# Reading a nanobody interface on a GIY-YIG domain protein

The surface in question, on a GIY-YIG domain-containing protein from Paenibacillaceae, is a largely hydrophobic patch of strands bordered by loops. A nanobody covers it with its three CDR loops and part of its framework. All structures and effects on binding here are computed estimates, untested by experiment.

Target sequence: MDSIQFHELFDDFGLVPSYDKPAVKAYCKEQRGKRGVYAMFDQNFQCLYVGCSIDLKGRLDDHLYCNKLKGHQGEVLFVGVRYVEELDVIERKYIRELNPKLNTFRYNY

Starting nanobody: QVQLQESGGGLVQAGGSLRLSCAASGNTSKVNIMGWYRQAPGKEREFVAAIDRGGSTNYADSVKGRFTISRDNAKNTVYLQMNSLKPEDTAVYYCASVNLDYWGQGTQVTVSS

In silico complex, binder last:
């Protein structure tokens, strides 16, 4: 009960080693047509980034397949997704709760 | 609720092998990613290996080539085969259901020189 309650935060939580491009591509393909909030974690469960998109496949492709995570894409091991309509509200909540290290400019505004 | 029970720990000489097991019971229908973490005295818990339901695996750099994670989905059991053991592998090894944040009680592995 001391850790983040992942089973309450995410609808889908995948093992997505960023260096394994076939695995990344397969995971992103499963997000086709879905919208929501996502979070990316390293092997020690440190939250690296939280974002949202109306197109989860395209956004995750950009981060992981196209290497657009500020040079940290190689650290990603786990990806969690919450399927929601209220993107901004839920994204802000998750940024506050998970304290992602790459999202330093998102809260207090 | 999921209960995780580790077994297979013990004392082994450097260069030796051990096989850890982790049996999951309870409401296991949503168990997907299973993993092994370890914690040595005075150190923070560290990642060792993970495996998903489809059999895709990942390993910490320090154990690649020496440790193999596998699973038997019919038995809800995950295994860690540890070969070429070194004294720095000495730790309590924890099984986890990573996507559900459930943890076992841990099993001691001690590797002597």
């Amino acid at each position: 009960m001391d850790s983040i309650q992942f089973h309450e935060l995410f609808d889908d939580f995948g093992l997505v080693p960023s260096y394994d491009k076939p695995a990344v591509k397969a995971y992103c393909k499963e997000q086709r047509g879905k919208r929501g909030v996502y979070a990316m974690f390293d092997q020690n469960f440190q939250c690296l980034y939280v974002g949202c998109s109306i197109d989860l496949k395209g956004r995750l492709d950009d981060h992981l397949y196209c290497n657009k995570l500020k040079g940290h894409q190689g650290e990603v091991l786990f990806v969690g997704v919450r399927y929601v309509e209220e993107l901004d509200v839920i994204e802000r909540k998750y940024i506050r709760e998970l304290n992602p290290k790459l999202n330093t400019f998102r809260y207090n505004y | 609720q999921v209960q995780l029970q580790e077994s297979g720990g013990g004392l082994v000489q450097a260069g030796g092998s051990l096989r850890l097991s982790c049996a999951a019971s309870g409401n296991t229908s949503k168990v997907n990613i299973m993993g092994w973490y370890r914690q040595a005295p005075g150190k923070e818990r560290e990642f060792v290996a993970a495996i998903d339901r489809g059999g895709s695996t990942n390993y910490a750099d320090s154990v690649k080539g020496r440790f193999t994670i596998s699973r038997d989905n019919a038995k809800n059991t995950v295994y860690l085969q540890m070969n070429s053991l070194k004294p720095e592998d000495t730790a309590v090894y924890y099984c986890a259901s990573v996507n559900l944040d459930y943890w076992g009680q841990g099993t001691q592995v001690t590797v002597s020189s």

Numbering runs sequentially along each chain, without an antibody scheme.

At the start, binder Ile33 in CDR1 rests on the target's strand residues Phe13, Gly14, Leu15 and Phe78. In CDR2, Ala50 and Asp52 meet target Leu15, while Asn58 reaches Pro17, Tyr19 and Leu77. In CDR3, Val98 touches target Phe45 and Phe78, and Asn99 touches Phe13. From the framework, Tyr37 hydrogen-bonds to the backbone of target Gln43, and Phe47 lies against Gln43 and Leu77.

Each step applies one or more swaps to the working design, the best so far, and is compared with it.

## CDR2 along the target's strand and loop

Step 1 is D52R, and the interface is plausibly far less stable. Binder Asp52 lies against target Leu15, whereas with arginine no reliable bound arrangement emerges. A long, positive side chain may not fit where a short, acidic one does, though size and charge cannot be separated here.

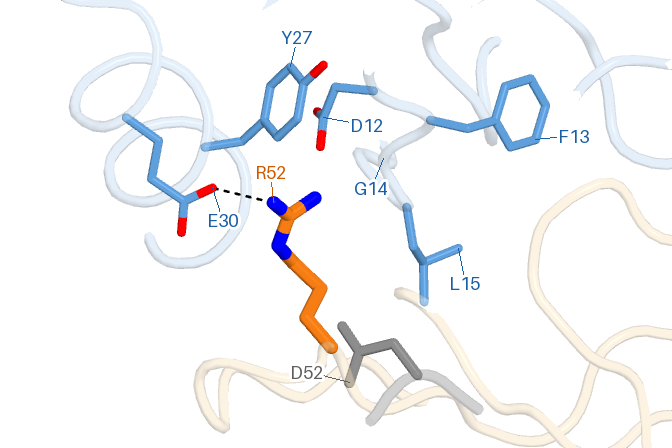
D52R near target Phe13, Gly14 and Leu15, with the old side chain gray, the new one orange and target residues blue. Here and below, any dashes link polar atoms that lie close in one sampled model; the text follows the consensus of the predictions, so the two can differ.

Step 2 puts N58F+L100Y in the binder, which is likely on par with the working design. Phe58 keeps the contacts with target Pro17, Tyr19 and Leu77 but cannot make asparagine's hydrogen bond to Tyr19. In CDR3, Tyr100 settles on target His7, which leucine only grazes, and framework Trp103 meets target Phe45. Gains and losses may cancel, and neither swap is kept.

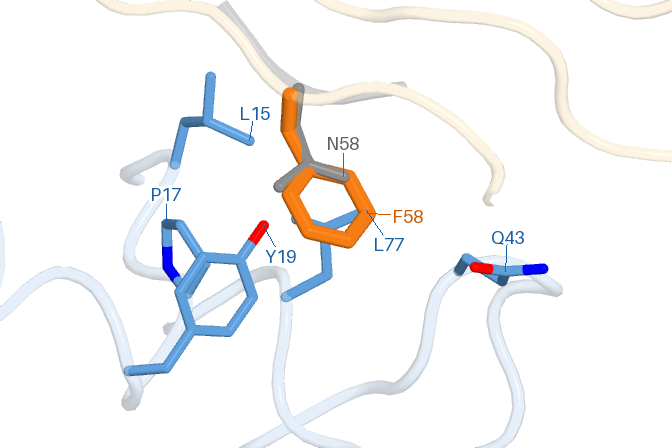
N58F beside target Pro17, Tyr19 and Leu77.

Carrying S56T in step 3, the nanobody is probably a stronger binder. Ser56 hardly reaches target Leu15, but threonine packs against both Leu15 and Pro17, and binder Trp103 gains contact with target Phe45. The added methyl group plausibly fills a small hydrophobic gap while the hydroxyl is retained. S56T enters the working design.

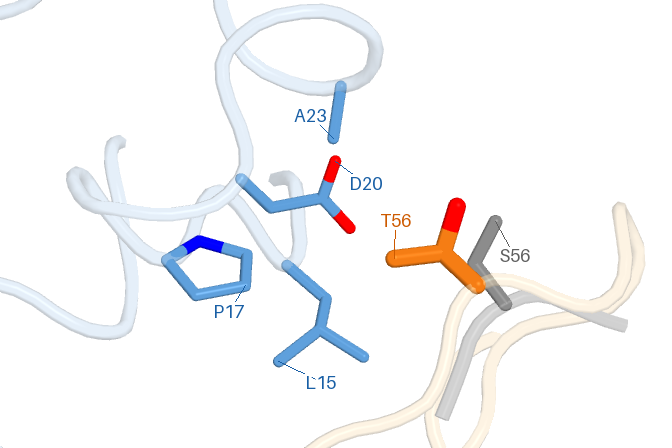
S56T with target Leu15, Pro17, Asp20 and Ala23.

## The rim and middle of the interface

In step 4, predicted affinity for the Y59R+D101E variant stays about the same. Binder position 59, in CDR2, only skims target Tyr19 with either side chain. In CDR3, Asp101 brushes the target's N-terminal stretch, while the longer glutamate lies on Gln5 and Phe6 and hydrogen-bonds to the Phe6 backbone. Binder Thr56 also reaches target Ala23. These additions bring no evident benefit, and the pair is set aside.

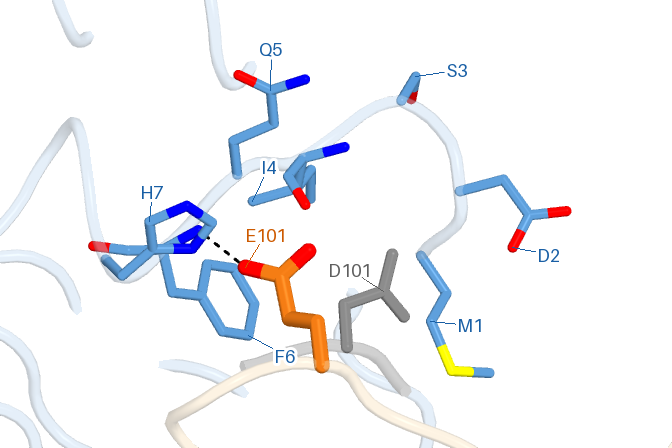
D101E beside the target's N-terminal residues, including Gln5 and Phe6.

With N58I in place for step 5, binding is predicted to be much weaker. Isoleucine gives up the hydrogen bond to target Tyr19 and the contact with Pro17, lying instead on Leu15, Tyr19 and Leu77. Elsewhere, binder Tyr37 loses its bond to target Gln43, Phe47 leaves Leu77, and Ala50 leaves Leu15. Phenylalanine also lacks the Tyr19 bond and is tolerated in step 2, so the likelier problem is a branched shape that shifts the binder.

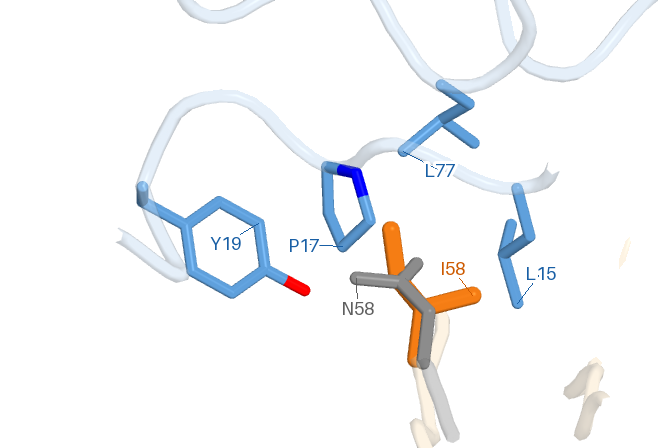
N58I among target Leu15, Pro17, Tyr19 and Leu77.

After I33F+I51A in step 6, the interface is plausibly far less stable. Binder Ile33 normally sits on target Phe13, Gly14, Leu15 and Phe78, while Ile51 in CDR2 scarcely meets Leu15. The variant has no dependable modeled placement. The ring could crowd the patch, or alanine could remove internal support for CDR2, and this pair cannot tell us which.

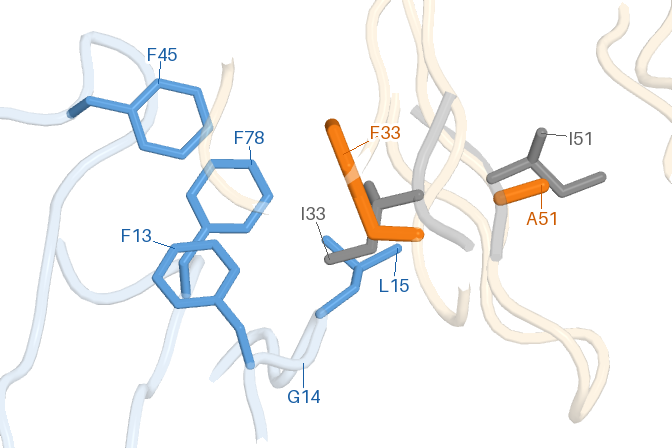
I33F+I51A with target Phe13, Gly14, Leu15, Phe45 and Phe78.

Step 7, D101R, likely gives a binder on par with the working design. Where aspartate touches lightly, arginine hydrogen-bonds to the backbone of target Asp2 and rests on Phe6 and Phe45. Binder Asn32 also bonds to the backbone of target Phe13. Even a charge reversal makes little difference, which suggests a permissive site. The working design keeps Asp101.

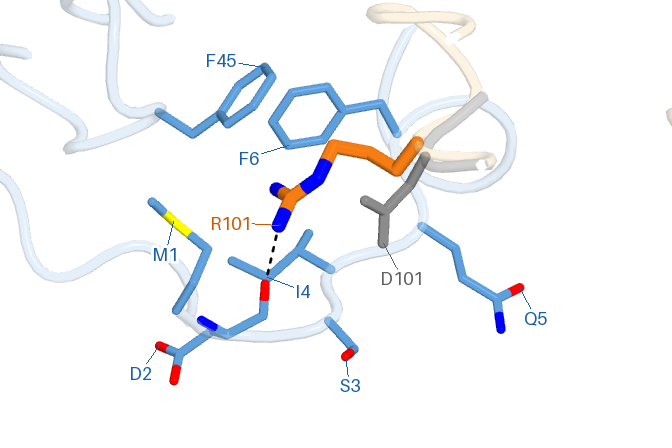
D101R near target Asp2, Phe6 and Phe45.

Carrying D101E alone in step 8, the nanobody probably binds no differently. Glutamate again replaces a glancing contact with packing on target Gln5 and Phe6 and a bond to the Phe6 backbone. At an exposed edge, such a bond may merely replace one to water. The swap is not kept, and its neutrality suggests that Y59R matters little in step 4.

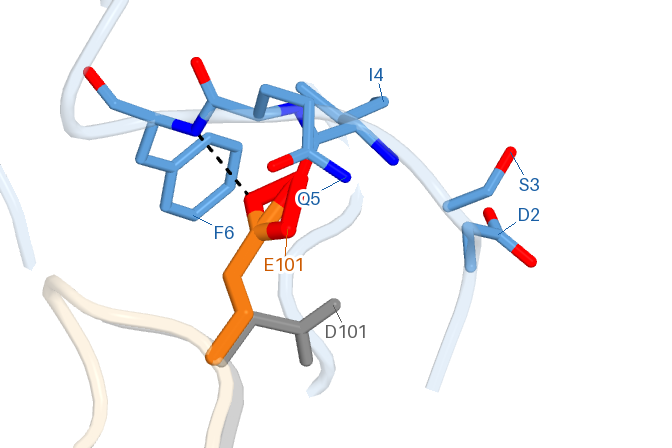
D101E alongside target Ile4, Gln5 and Phe6.

## CDR2 around the target's Leu15 and Pro17

In step 9, predicted affinity for the D52E+T57S variant goes down. Glu52 retains aspartate's contact with target Leu15 and adds a hydrogen bond to its backbone. Binder position 57 trades a faint touch on target Pro17 for one on Leu15. The contacts do not explain the decline. A preference for a short residue at 52 would fit step 1 too, but T57S may share the responsibility.

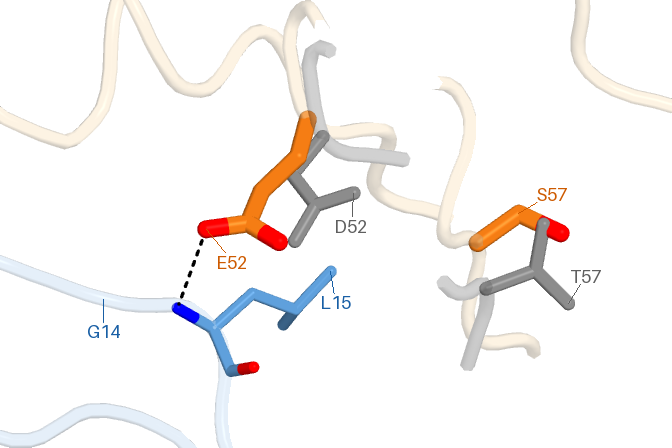
D52E+T57S next to target Gly14 and Leu15.

With A50K in place for step 10, binding is expected to be far weaker. Binder Ala50 sits directly against target Leu15, and the lysine variant yields no trustworthy complex. A hydrophobic spot that suits a methyl group probably has neither room for a long chain nor a partner for its charge.

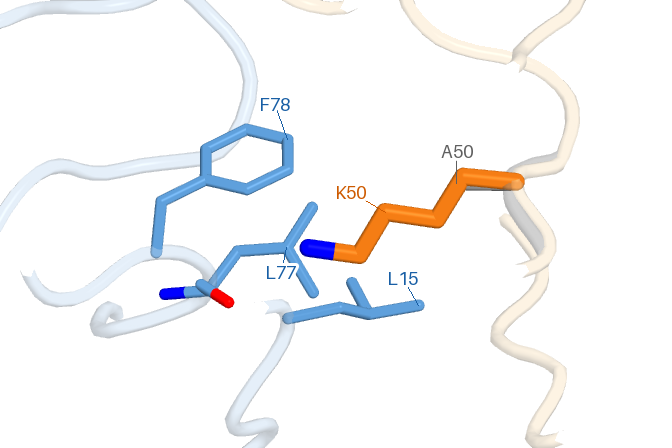
A50K laid onto the earlier design's pose, with target Leu15, Leu77 and Phe78.

After T57K+N58A in step 11, the interface is plausibly more stable. Lys57 only skims target Pro17 and Tyr19, much as threonine skims Pro17. Ala58 keeps the Pro17 contact but surrenders Leu77 and the hydrogen bond to Tyr19, confirming that the modeled complex can do without that bond. A small residue may let CDR2 seat more comfortably, although neither swap is tested alone. Both join S56T in the working design.

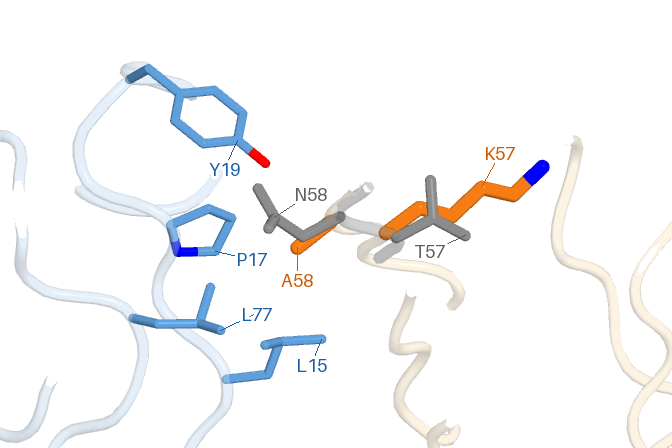
T57K+N58A with target Leu15, Pro17, Tyr19 and Leu77.

## The CDR loops across the aromatic patch

Step 12 puts N32W+I33F in CDR1, likely making a poorer binder. Asn32 hardly meets target Phe13, whereas tryptophan spreads over His7, Phe10, Asp12 and Phe13. Phe33 keeps target Phe13 and Phe78 and adds Phe45, but lets go of Gly14 and Leu15. Binder Lys30, Thr56 and Ala58 gain contacts, while Asp101 loses a hydrogen bond to target Ser3. The wider coverage may not make up for a poorer fit on the strand.

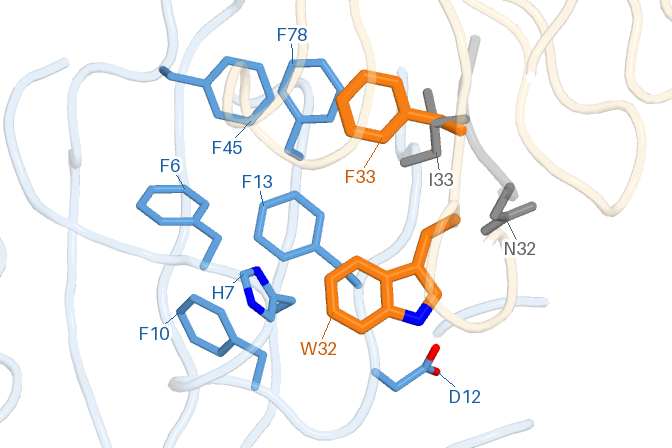
N32W+I33F against target His7, Phe10, Asp12, Phe13, Phe45 and Phe78.

Carrying A58L+D101N in step 13, the nanobody is probably a much weaker binder. Leu58 moves from alanine's contact with target Pro17 onto Leu15, Tyr19 and Leu77. Asn101 exchanges the bond to target Ser3 for backbone bonds to Asp2 and Ile4. Binder Tyr37, Phe47 and Ala50 lose the same contacts as in step 5. That repeated pattern, together with the tolerance of position 101, points to the branched residue at 58.

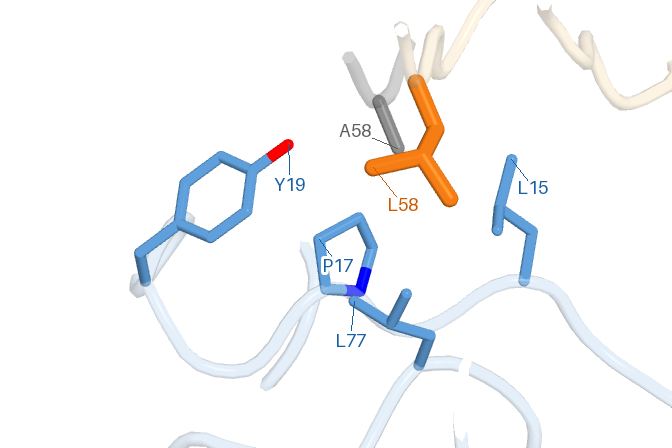
A58L among target Leu15, Pro17, Tyr19 and Leu77.

In step 14, predicted affinity for the I33S+T56I variant falls. Ser33 abandons isoleucine's packing on the target's strands and only brushes Leu15. Ile56 keeps threonine's contacts with target Leu15 and Pro17 and adds Ala23, while binder Asp101 loses its bond to target Ser3. Emptying the hydrophobic center is the likelier cost, though the swaps are not separated.

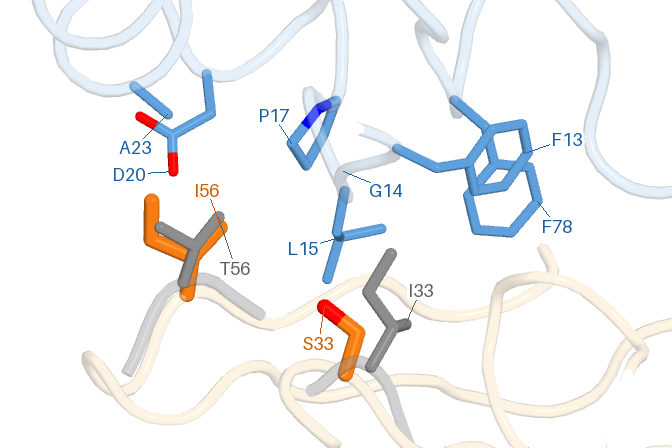
I33S+T56I with target Phe13, Leu15, Pro17, Ala23 and Phe78.

With N99E+D101R in place for step 15, binding is predicted to be stronger. Glu99 keeps asparagine's contact with target Phe13, and its backbone now hydrogen-bonds to the backbone of target Phe6 and His7. Arg101 trades the Ser3 bond for packing on target Gln5 and Phe6. Binder Lys30 gains target His7, and Val98 gains Phe6 and Phe13.

CDR3 appears to settle more closely along the target's N-terminal segment. Since D101R alone is neutral in an earlier design, N99E or the combination may be responsible. Both swaps enter the working design.

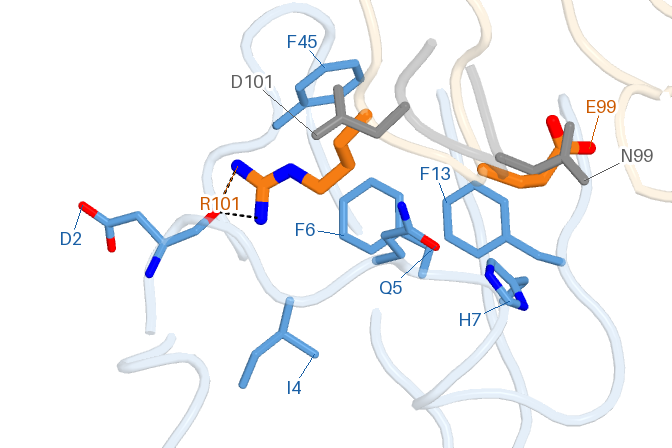
N99E+D101R with target Gln5, Phe6, His7 and Phe13.

After Y59L+R101K in step 16, the interface is plausibly as stable as before. Leu59, like tyrosine, only grazes target Tyr19. Lys101 keeps target Phe6, gives up Gln5, and adds Phe45 and a bond to the Ile4 backbone. Both positions again seem accommodating, and the working design is unchanged.

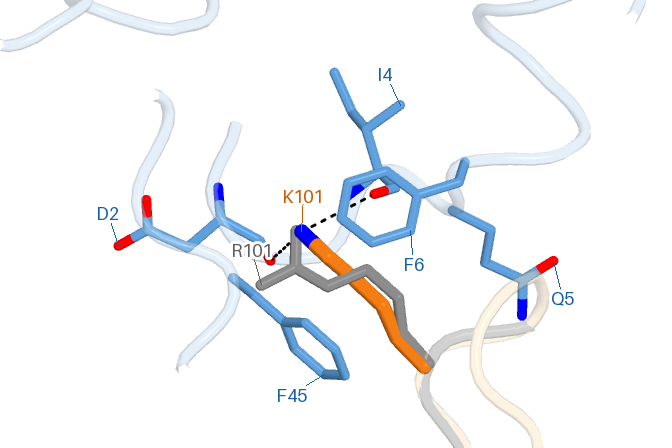
R101K near target Ile4, Gln5, Phe6 and Phe45.

Step 17, I33L+T56F, likely gives a far poorer binder. Leu33 touches the same target residues as isoleucine, while Phe56 extends beyond Leu15 and Pro17 to Asp20 and Ala23. Binder Ala58 gains target Leu15, but Asp52 loses it, Val98 leaves Phe6, and Leu100 loses a backbone bond to Gln5. The bulky ring may tilt the binder, or leucine's different branching may unsettle the center.

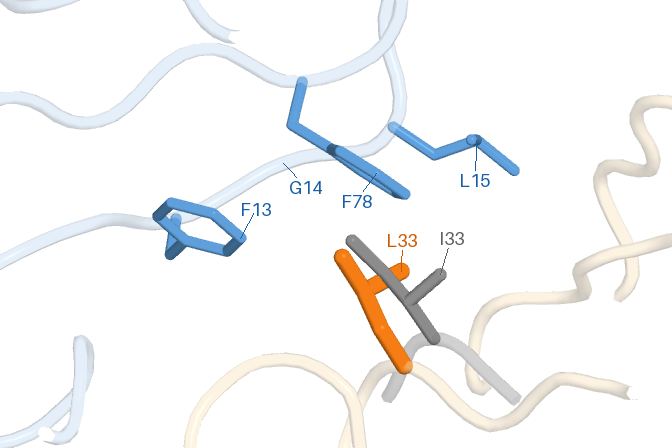
I33L on target Phe13, Gly14, Leu15 and Phe78.

## What this surface asks of a binder

The best design overall comes from step 15 and carries S56T+T57K+N58A+N99E+D101R. It is predicted to bind far better than the starting nanobody, with a confidently modeled interface.

Final sequence: QVQLQESGGGLVQAGGSLRLSCAASGNTSKVNIMGWYRQAPGKEREFVAAIDRGGTKAYADSVKGRFTISRDNAKNTVYLQMNSLKPEDTAVYYCASVELRYWGQGTQVTVSS

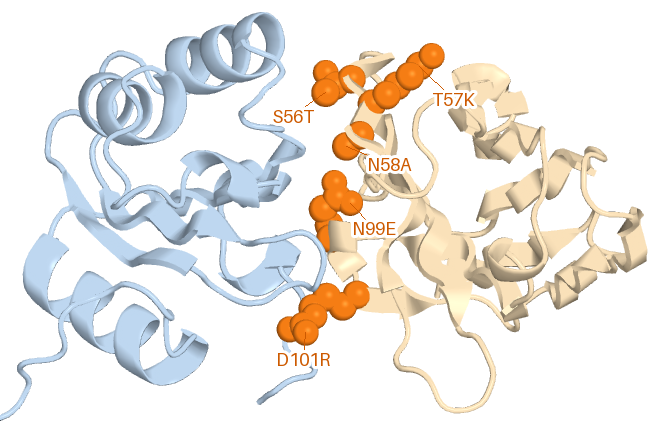
The whole final complex, with the target pale blue, the binder pale orange and side chains that differ from the start as orange spheres.

The predictions favor a close hydrophobic fit on the target's Phe13, Gly14, Leu15 and Phe78. Binder Ile33 provides it, and every variant replacing it fares worse, though always alongside another swap. Val98 adjoins this center, and framework Tyr37, Phe47 and Trp103 cover the target's Gln43, Phe45 and Leu77.

Around target Leu15 and Pro17, the models favor compact binder residues: Ala50, Asp52, Thr56, and Ala58 paired with Lys57. In CDR3 they favor Glu99 with Arg101, a combination in which the backbone of residues 99 and 100 bonds to target Gln5, Phe6 and His7. Binder positions 59 and 101 otherwise accept varied side chains with little predicted effect.

The main things to avoid are long, positive residues at binder positions 50 and 52, isoleucine or leucine at 58, and possibly bulk at 56. Extra contacts alone are a poor guide on this surface, where the predictions favor side chains that fit without displacing the rest of the interface.